User: The target is a DUF6898 domain-containing protein from Rhodospirillaceae, and the binder is a nanobody. How does the starting design sit on it?

Target: MARHQDPQPDTVLFEFVYQGAFVRVSAIDPQTNTEVRMVGDPNLSRESLKAAALRKLIWVMRRDGKLR

Starting design: QVQLQESGGGLVQPGGSLRLSCAASGSTSSIFLMGWYRQAPGKQRELVAAINYRGIITYADSVKGRFTISRDNAKNTVYLQMNSLKPEDTAVYYCTALRLFGEDPYWGQGTQVTVSS

Co-folded model of the target and the binder:
Amino acid sequence: MARHQDPQPDTVLFEFVYQGAFVRVSAIDPQTNTEVRMVGDPNLSRESLKAAALRKLIWVMRRDGKLR
Amino acid sequence: QVQLQESGGGLVQPGGSLRLSCAASGSTSSIFLMGWYRQAPGKQRELVAAINYRGIITYADSVKGRFTISRDNAKNTVYLQMNSLKPEDTAVYYCTALRLFGEDPYWGQGTQVTVSS
Repeated sequence: MARHQDPQPDTVLFEFVYQGAFVRVSAIDPQTNTEVRMVGDPNLSRESLKAAALRKLIWVMRRDGKLR
Repeated sequence: QVQLQESGGGLVQPGGSLRLSCAASGSTSSIFLMGWYRQAPGKQRELVAAINYRGIITYADSVKGRFTISRDNAKNTVYLQMNSLKPEDTAVYYCTALRLFGEDPYWGQGTQVTVSS
């Protein structure tokens, strides 16, 4: 499997499912089909939620040997 | 790690009431959300109620007006007051806790609630 550069925010697919007391956030890197999920605070901005999800996605991808 | 201990389940007649408790212990400082899910035989586990650390609450539509969730932050404990119970409420009720930005919830062992004549 080819090694990739770190995913950039504008290439990552984000999904937000708001459920009142919490928001479920997903981030998917389409090049590797790596997906992470997390629970966020609905009072945080989407940008803050995206940043947290992207950080987790990069961590998982690095752990799994997918990044240069 | 977080350990969750439920109590308060049991057998009750339709129209009756029960109060569930769940105490969290261990590494509890980053718990953002506590709540209750339930699972009846042959069905998927479903959200009943959740409360976040800001006090914002979510209820499933099927329990609104009958169930009340509350929390005691000093004790890391969440309560579910269940009134006007129906046979359809029969299930194993699981306490859950989620860390902020966590992926996998912590689960209790579950407590059986049975509503029958």

Advisor: With each chain numbered sequentially, the binder's CDR3 lies along a target strand, where F101 and G102 form backbone hydrogen bonds with target V39. Binder E103 makes a salt bridge with target K56. In CDR1, F32 and L33 rest against target F22 and its neighbors, while CDR2 meets the target loops carrying A21 and D41.

All structures and binding changes here come from computation, not measurement. Each design is built on and compared with the baseline, the best design so far.

User: Binder A50, in CDR2, only grazes target A21. What does A50T do?

Advisor: Predicted binding is reduced, and no reliable pose emerges. Threonine's branched side chain may fit poorly beside the target loop.

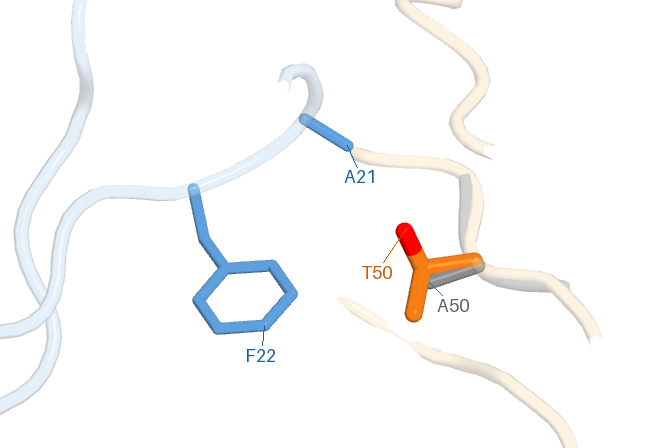
A50T overlaid on the earlier pose, with the old side chain gray, the new one orange and target A21 and F22 blue. Each close-up shows one of several predicted models, with close polar atoms joined by dashes; a bond that most other predictions lack is treated as absent in the text.

User: What about L33D/L98M? Binder L33 rests on target A21 and F22, and binder L98 on target V39.

Advisor: The pair reduces predicted binding and leaves the pose uncertain. Placing a charge against a nonpolar patch is probably costly, though the two effects cannot be separated.

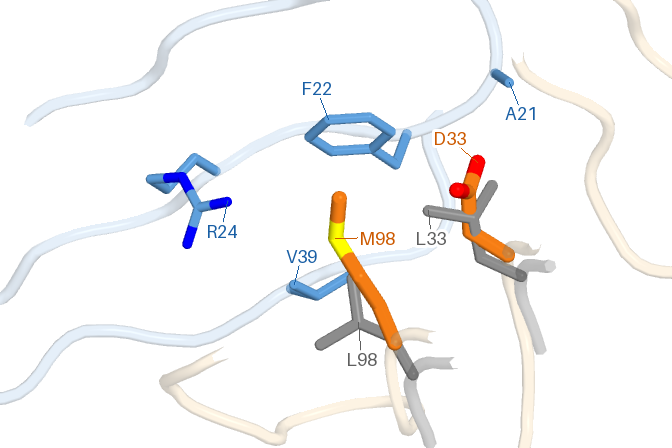
L33D/L98M with target A21, F22, R24 and V39.

User: Binder I56, in CDR2, lies against target A21. How does I56G fare?

Advisor: Predicted binding is improved, making this the baseline. Glycine only brushes target A21, and binder R54 stops packing against target D41 while keeping their salt bridge. Lost contacts do not explain a gain, but glycine may let CDR2 turn more comfortably.

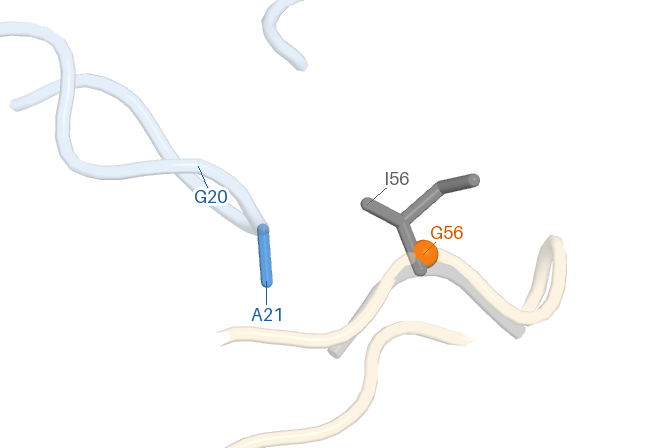
I56G beside target G20 and A21.

User: And L100F? This CDR3 leucine sits against target G40 and D41.

Advisor: Predicted binding is sharply reduced. The ring hardly reaches target D41, and binder R54 loses its salt bridge there. Binder F101 also loses its contact with target M38 and its hydrogen bond to target V39, suggesting that the bulkier neighbor unseats it.

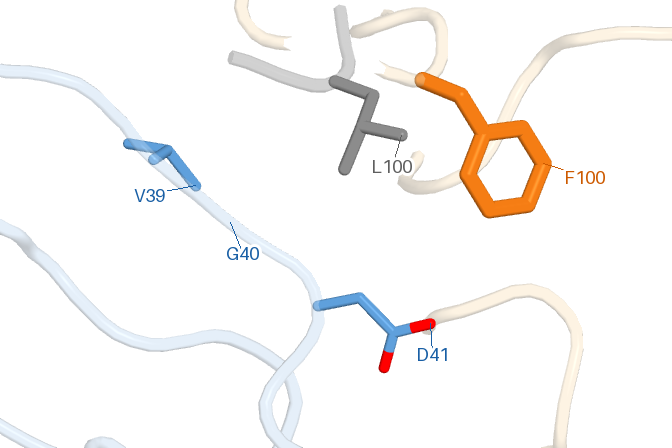
L100F with target V39, G40 and D41.

User: Binder R54 pairs with target D41 and touches target N43, while binder I57 skims target A21. What happens with R54S/I57F?

Advisor: This improves predicted binding, and both substitutions join I56G in the baseline. S54 has no lasting target contact, F57 lightly touches target G20 and A21, and binder T58 loses its hydrogen bond to the target's A21 backbone. The salt bridge appears dispensable, but the contacts do not explain the gain, and neither substitution can take sole credit.

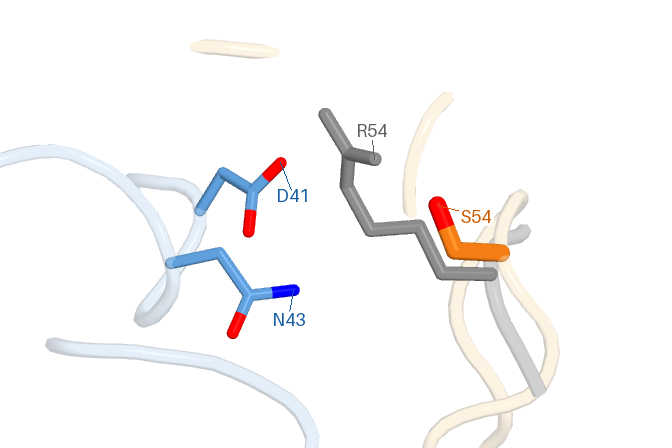
R54S with target D41 and N43.

User: What of T58V/G102L? Binder T58 now just brushes target Q19 through F22, and binder G102 bonds to the target's V39 backbone.

Advisor: Predicted binding is reduced. V58 settles against target Q19 and L102 keeps the backbone bond, but binder E103 loses its salt bridge to target K56. Leucine may disturb this stretch of CDR3, though the pair does not isolate it.

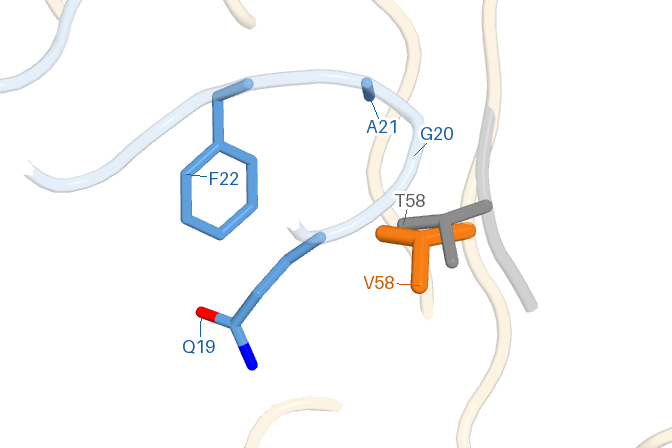
T58V with target Q19, G20, A21 and F22.

User: How about A50K/L98G, at the binder positions that graze target A21 and rest on target V39?

Advisor: There is a large reduction in predicted binding, with no dependable pose. Lysine brings length and charge toward a nonpolar spot, while glycine removes a hydrophobic contact. Either could be responsible.

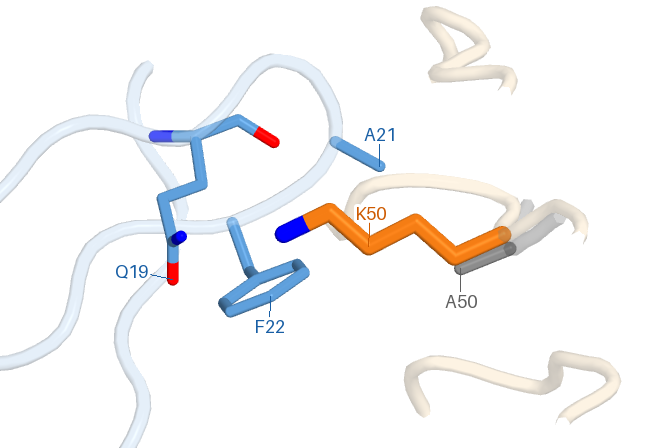
A50K overlaid on the earlier pose, with target Q19, A21 and F22.

User: Binder F101 nestles among target M38, G40, L44 and A52. What does F101G do?

Advisor: Predicted binding is greatly reduced. Glycine keeps the backbone bond to target V39 and adds one to target K56, and binder F32 gains contact with target V39 and P42. These apparently cannot replace a ring filling the hydrophobic pocket between strand and helix.

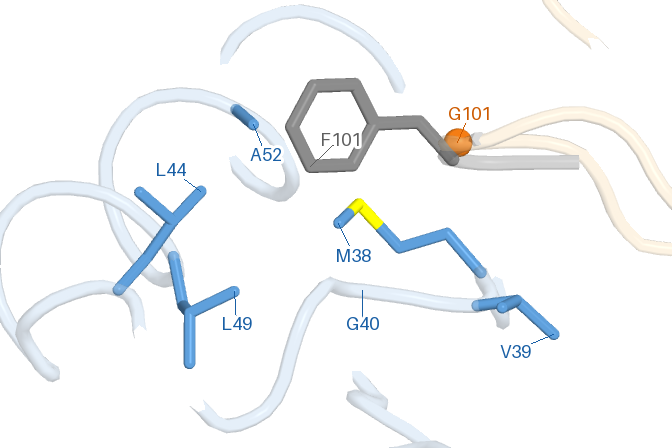
F101G with target M38, V39, G40, L44, L49 and A52.

User: And G102L alone, where the binder's glycine bonds to the backbone of target V39?

Advisor: It strongly reduces predicted binding. Again the backbone bond survives, while the bridge from binder E103 to target K56 disappears. Leucine is therefore harmful by itself, and T58V may have softened its effect earlier.

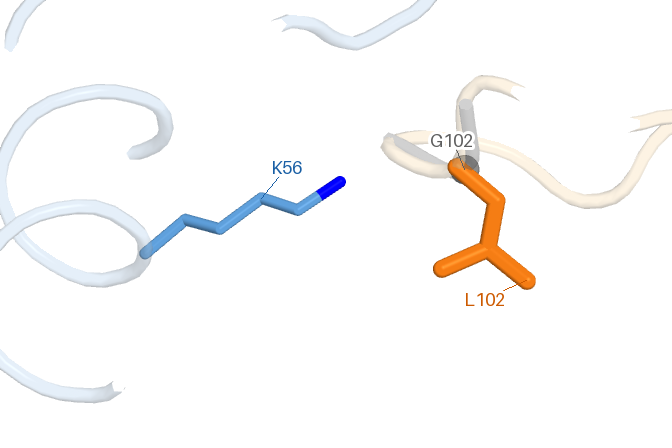
G102L with target K56.

User: What does G102T do at that same backbone contact?

Advisor: Predicted binding is again much reduced. The bond to target V39 persists, but the binder shifts. Its L33 leaves target A21 and F22, its Y37 replaces its N52 in hydrogen bonding to target A21, and its F32 gains contact with target V39. Making room for a side chain here may force the whole nanobody to move.

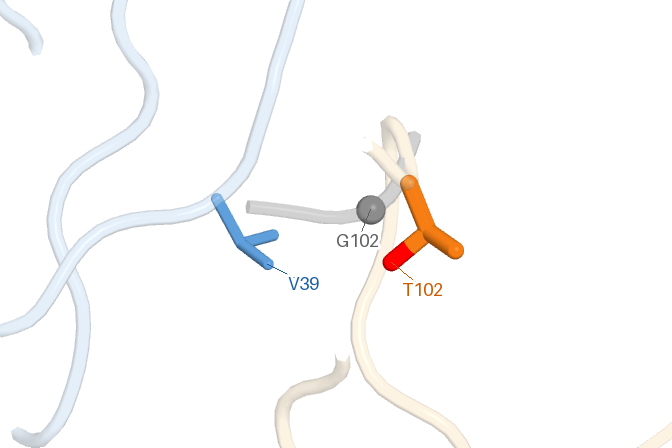
G102T with target V39.

User: What about F101K, replacing the ring that lies among target M38, G40, L44 and A52?

Advisor: Predicted binding is severely reduced, and the binder cannot be placed with confidence. Lysine is long, but its charged tip and narrow shape probably make it a poor filling for this pocket.

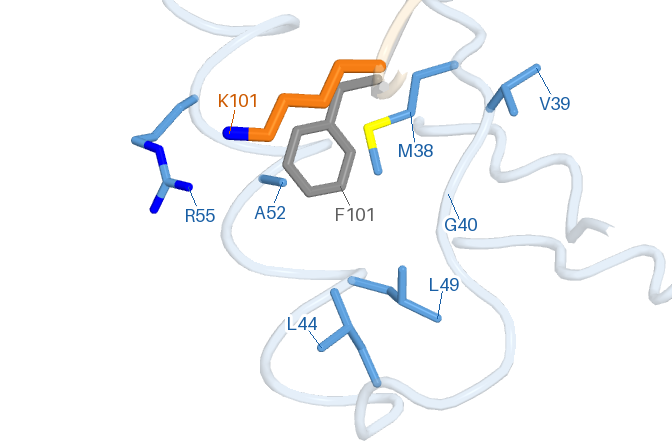
F101K with target residues including M38, L44, L49, A52 and R55.

User: Binder L33 covers target A21 and F22, and binder L100 meets target G40 and D41. How does L33Y/L100D do?

Advisor: The result is greatly reduced predicted binding and an unresolved pose. Tyrosine may be too large, and aspartate may repel target D41, but their shares are unknown.

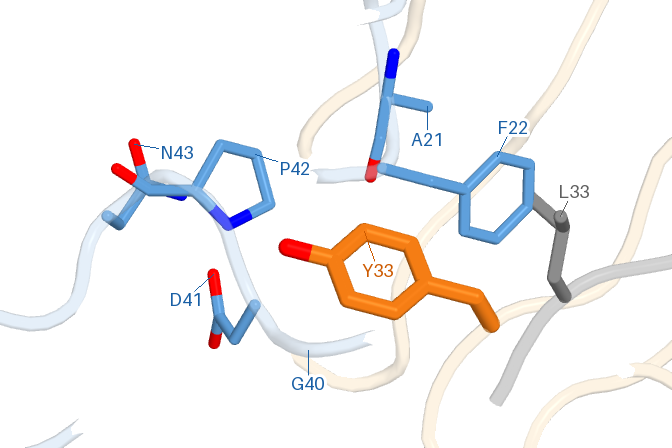
L33Y with target A21, F22 and G40 through N43.

User: And L33F alone, against the same target A21 and F22?

Advisor: This also reduces predicted binding sharply, without a trustworthy pose. Since phenylalanine is still hydrophobic, leucine's size and shape seem to matter as well.

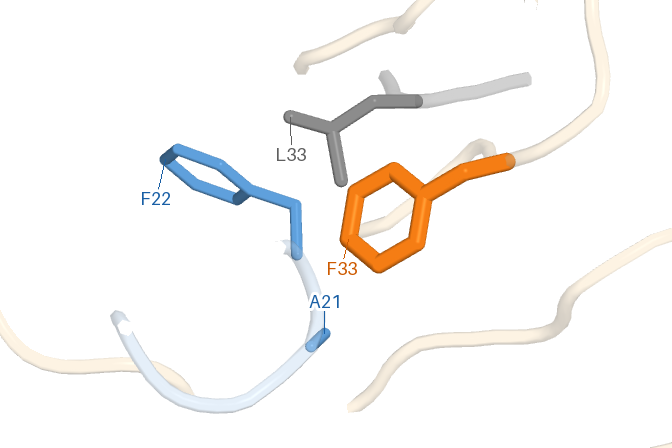
L33F with target A21 and F22.

User: Binder F57 skims target G20 and A21, and binder G102 pairs with target V39. What follows from F57H/G102D?

Advisor: Predicted binding is heavily reduced, and no clear pose is found. Aspartate is a plausible cause, given the other replacements of G102, although histidine may contribute.

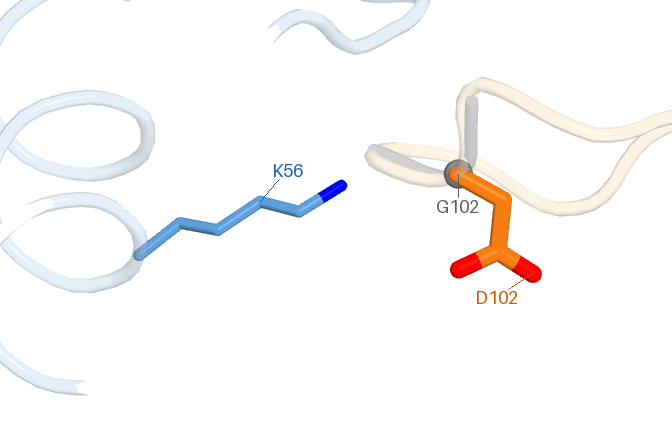
G102D with target K56.

User: In the baseline, binder F32 leans on target G40 and D41. What does F32V do?

Advisor: Valine greatly reduces predicted binding and leaves the placement in doubt. It is probably too short to cover the target loop as the broad ring does.

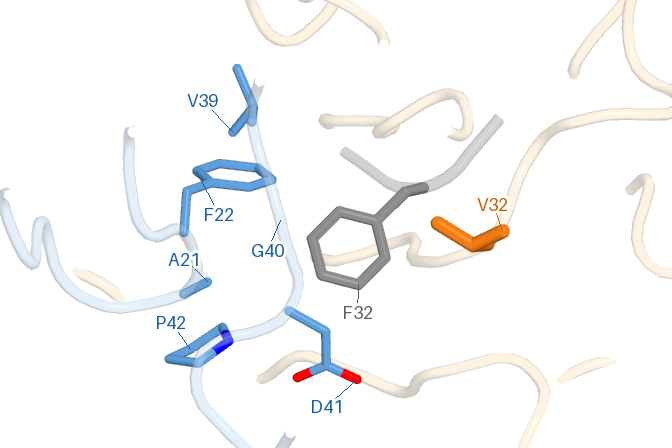
F32V with target A21, F22 and V39 through P42.

User: How about A50G/G102R, changing the binder's light touch on target A21 and its backbone partner for target V39?

Advisor: Predicted binding is reduced. Both contacts remain, and binder F32 gains contact with target F22, but binder E103 loses its bridge to target K56. This fits a preference for glycine at 102, though A50G is not assessed alone.

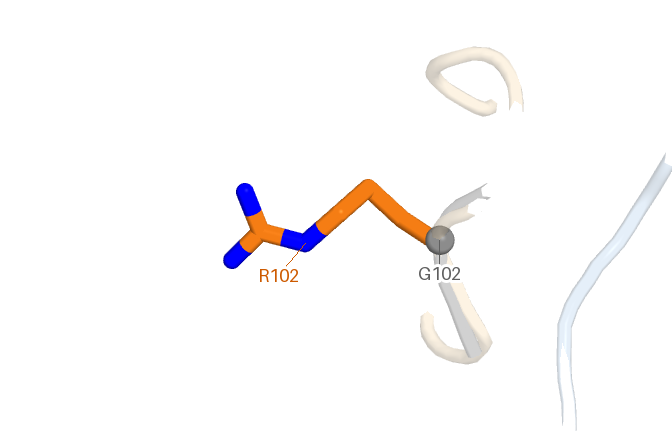
G102R, with no target residue near enough to draw.

User: And F32L/G102A? Those binder residues meet target G40 and D41 and the target's V39 backbone, respectively.

Advisor: Predicted binding is reduced by a wide margin. A102 keeps the backbone bond, but L32 finds no stable contact and the pose moves. Binder L33 and N52 lose their hold on the target's A21 loop, which binder Y37 and L47 meet instead. The resemblance to G102T suggests that even a methyl group at 102 is disruptive, though losing the ring may also matter.

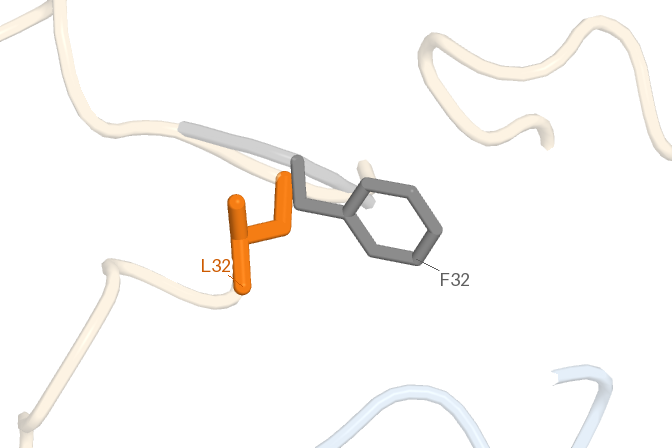
F32L, with the old binder overlaid on the new pose and no target residue near enough to draw.

User: Binder L98 rests on target V39. What happens with L98I?

Advisor: Predicted binding is improved, and the substitution enters the baseline. Isoleucine lies against the same valine, so the contacts reveal no clear cause. Branching nearer the backbone may give a snugger fit or steady CDR3.

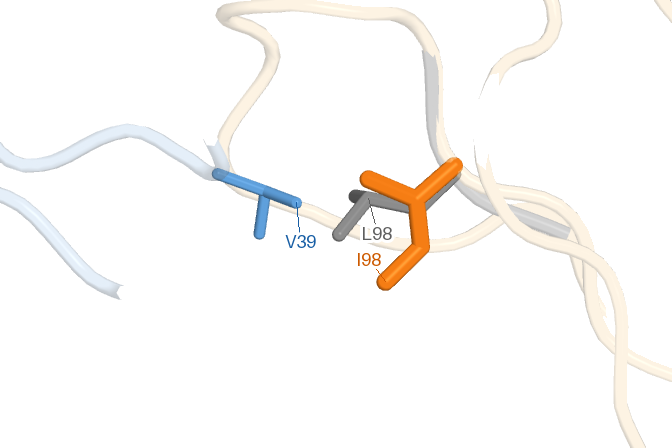
L98I with target V39.

User: Which design is best overall, and what does this target want from a binder?

Advisor: The best is I56G/R54S/I57F/L98I, with a confidently modelled interface and greatly improved predicted binding over the start.

Its sequence is: QVQLQESGGGLVQPGGSLRLSCAASGSTSSIFLMGWYRQAPGKQRELVAAINYSGGFTYADSVKGRFTISRDNAKNTVYLQMNSLKPEDTAVYYCTAIRLFGEDPYWGQGTQVTVSS

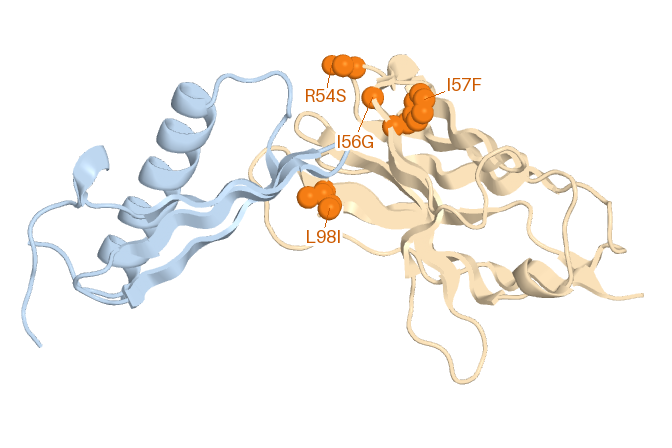
The whole final complex, with the target pale blue, the binder pale orange and side chains that differ from the start as orange spheres.

The predictions favor a CDR3 whose backbone pairs with target V39 through positions 101 and 102. They favor phenylalanine at 101, filling the pocket of target M38, G40, L44 and A52, and glycine at 102, since every design replacing it fares worse. Binder E103 touches target R37, but its salt bridge to target K56 is absent from the best design, so losing that bridge is unlikely to explain the glycine preference fully.

Around this core, the favored binder side chains are nonpolar and closely sized: F32 across target F22 and V39 through P42, L33 on target A21 and F22, I98 on target V39, and L100 on target G40 and D41. CDR2 has more freedom. It keeps the hydrogen bond from N52 to the target's A21 backbone and does better with G56 and the S54/F57 pair, despite their sparse contacts.

The predictions argue against aromatic rings at binder positions 33 and 100, removing the rings at 32 and 101, and adding a side chain at 102. More tentatively, since most of this evidence comes from paired substitutions, they favor keeping binder A50 and keeping new charges away from the nonpolar contacts.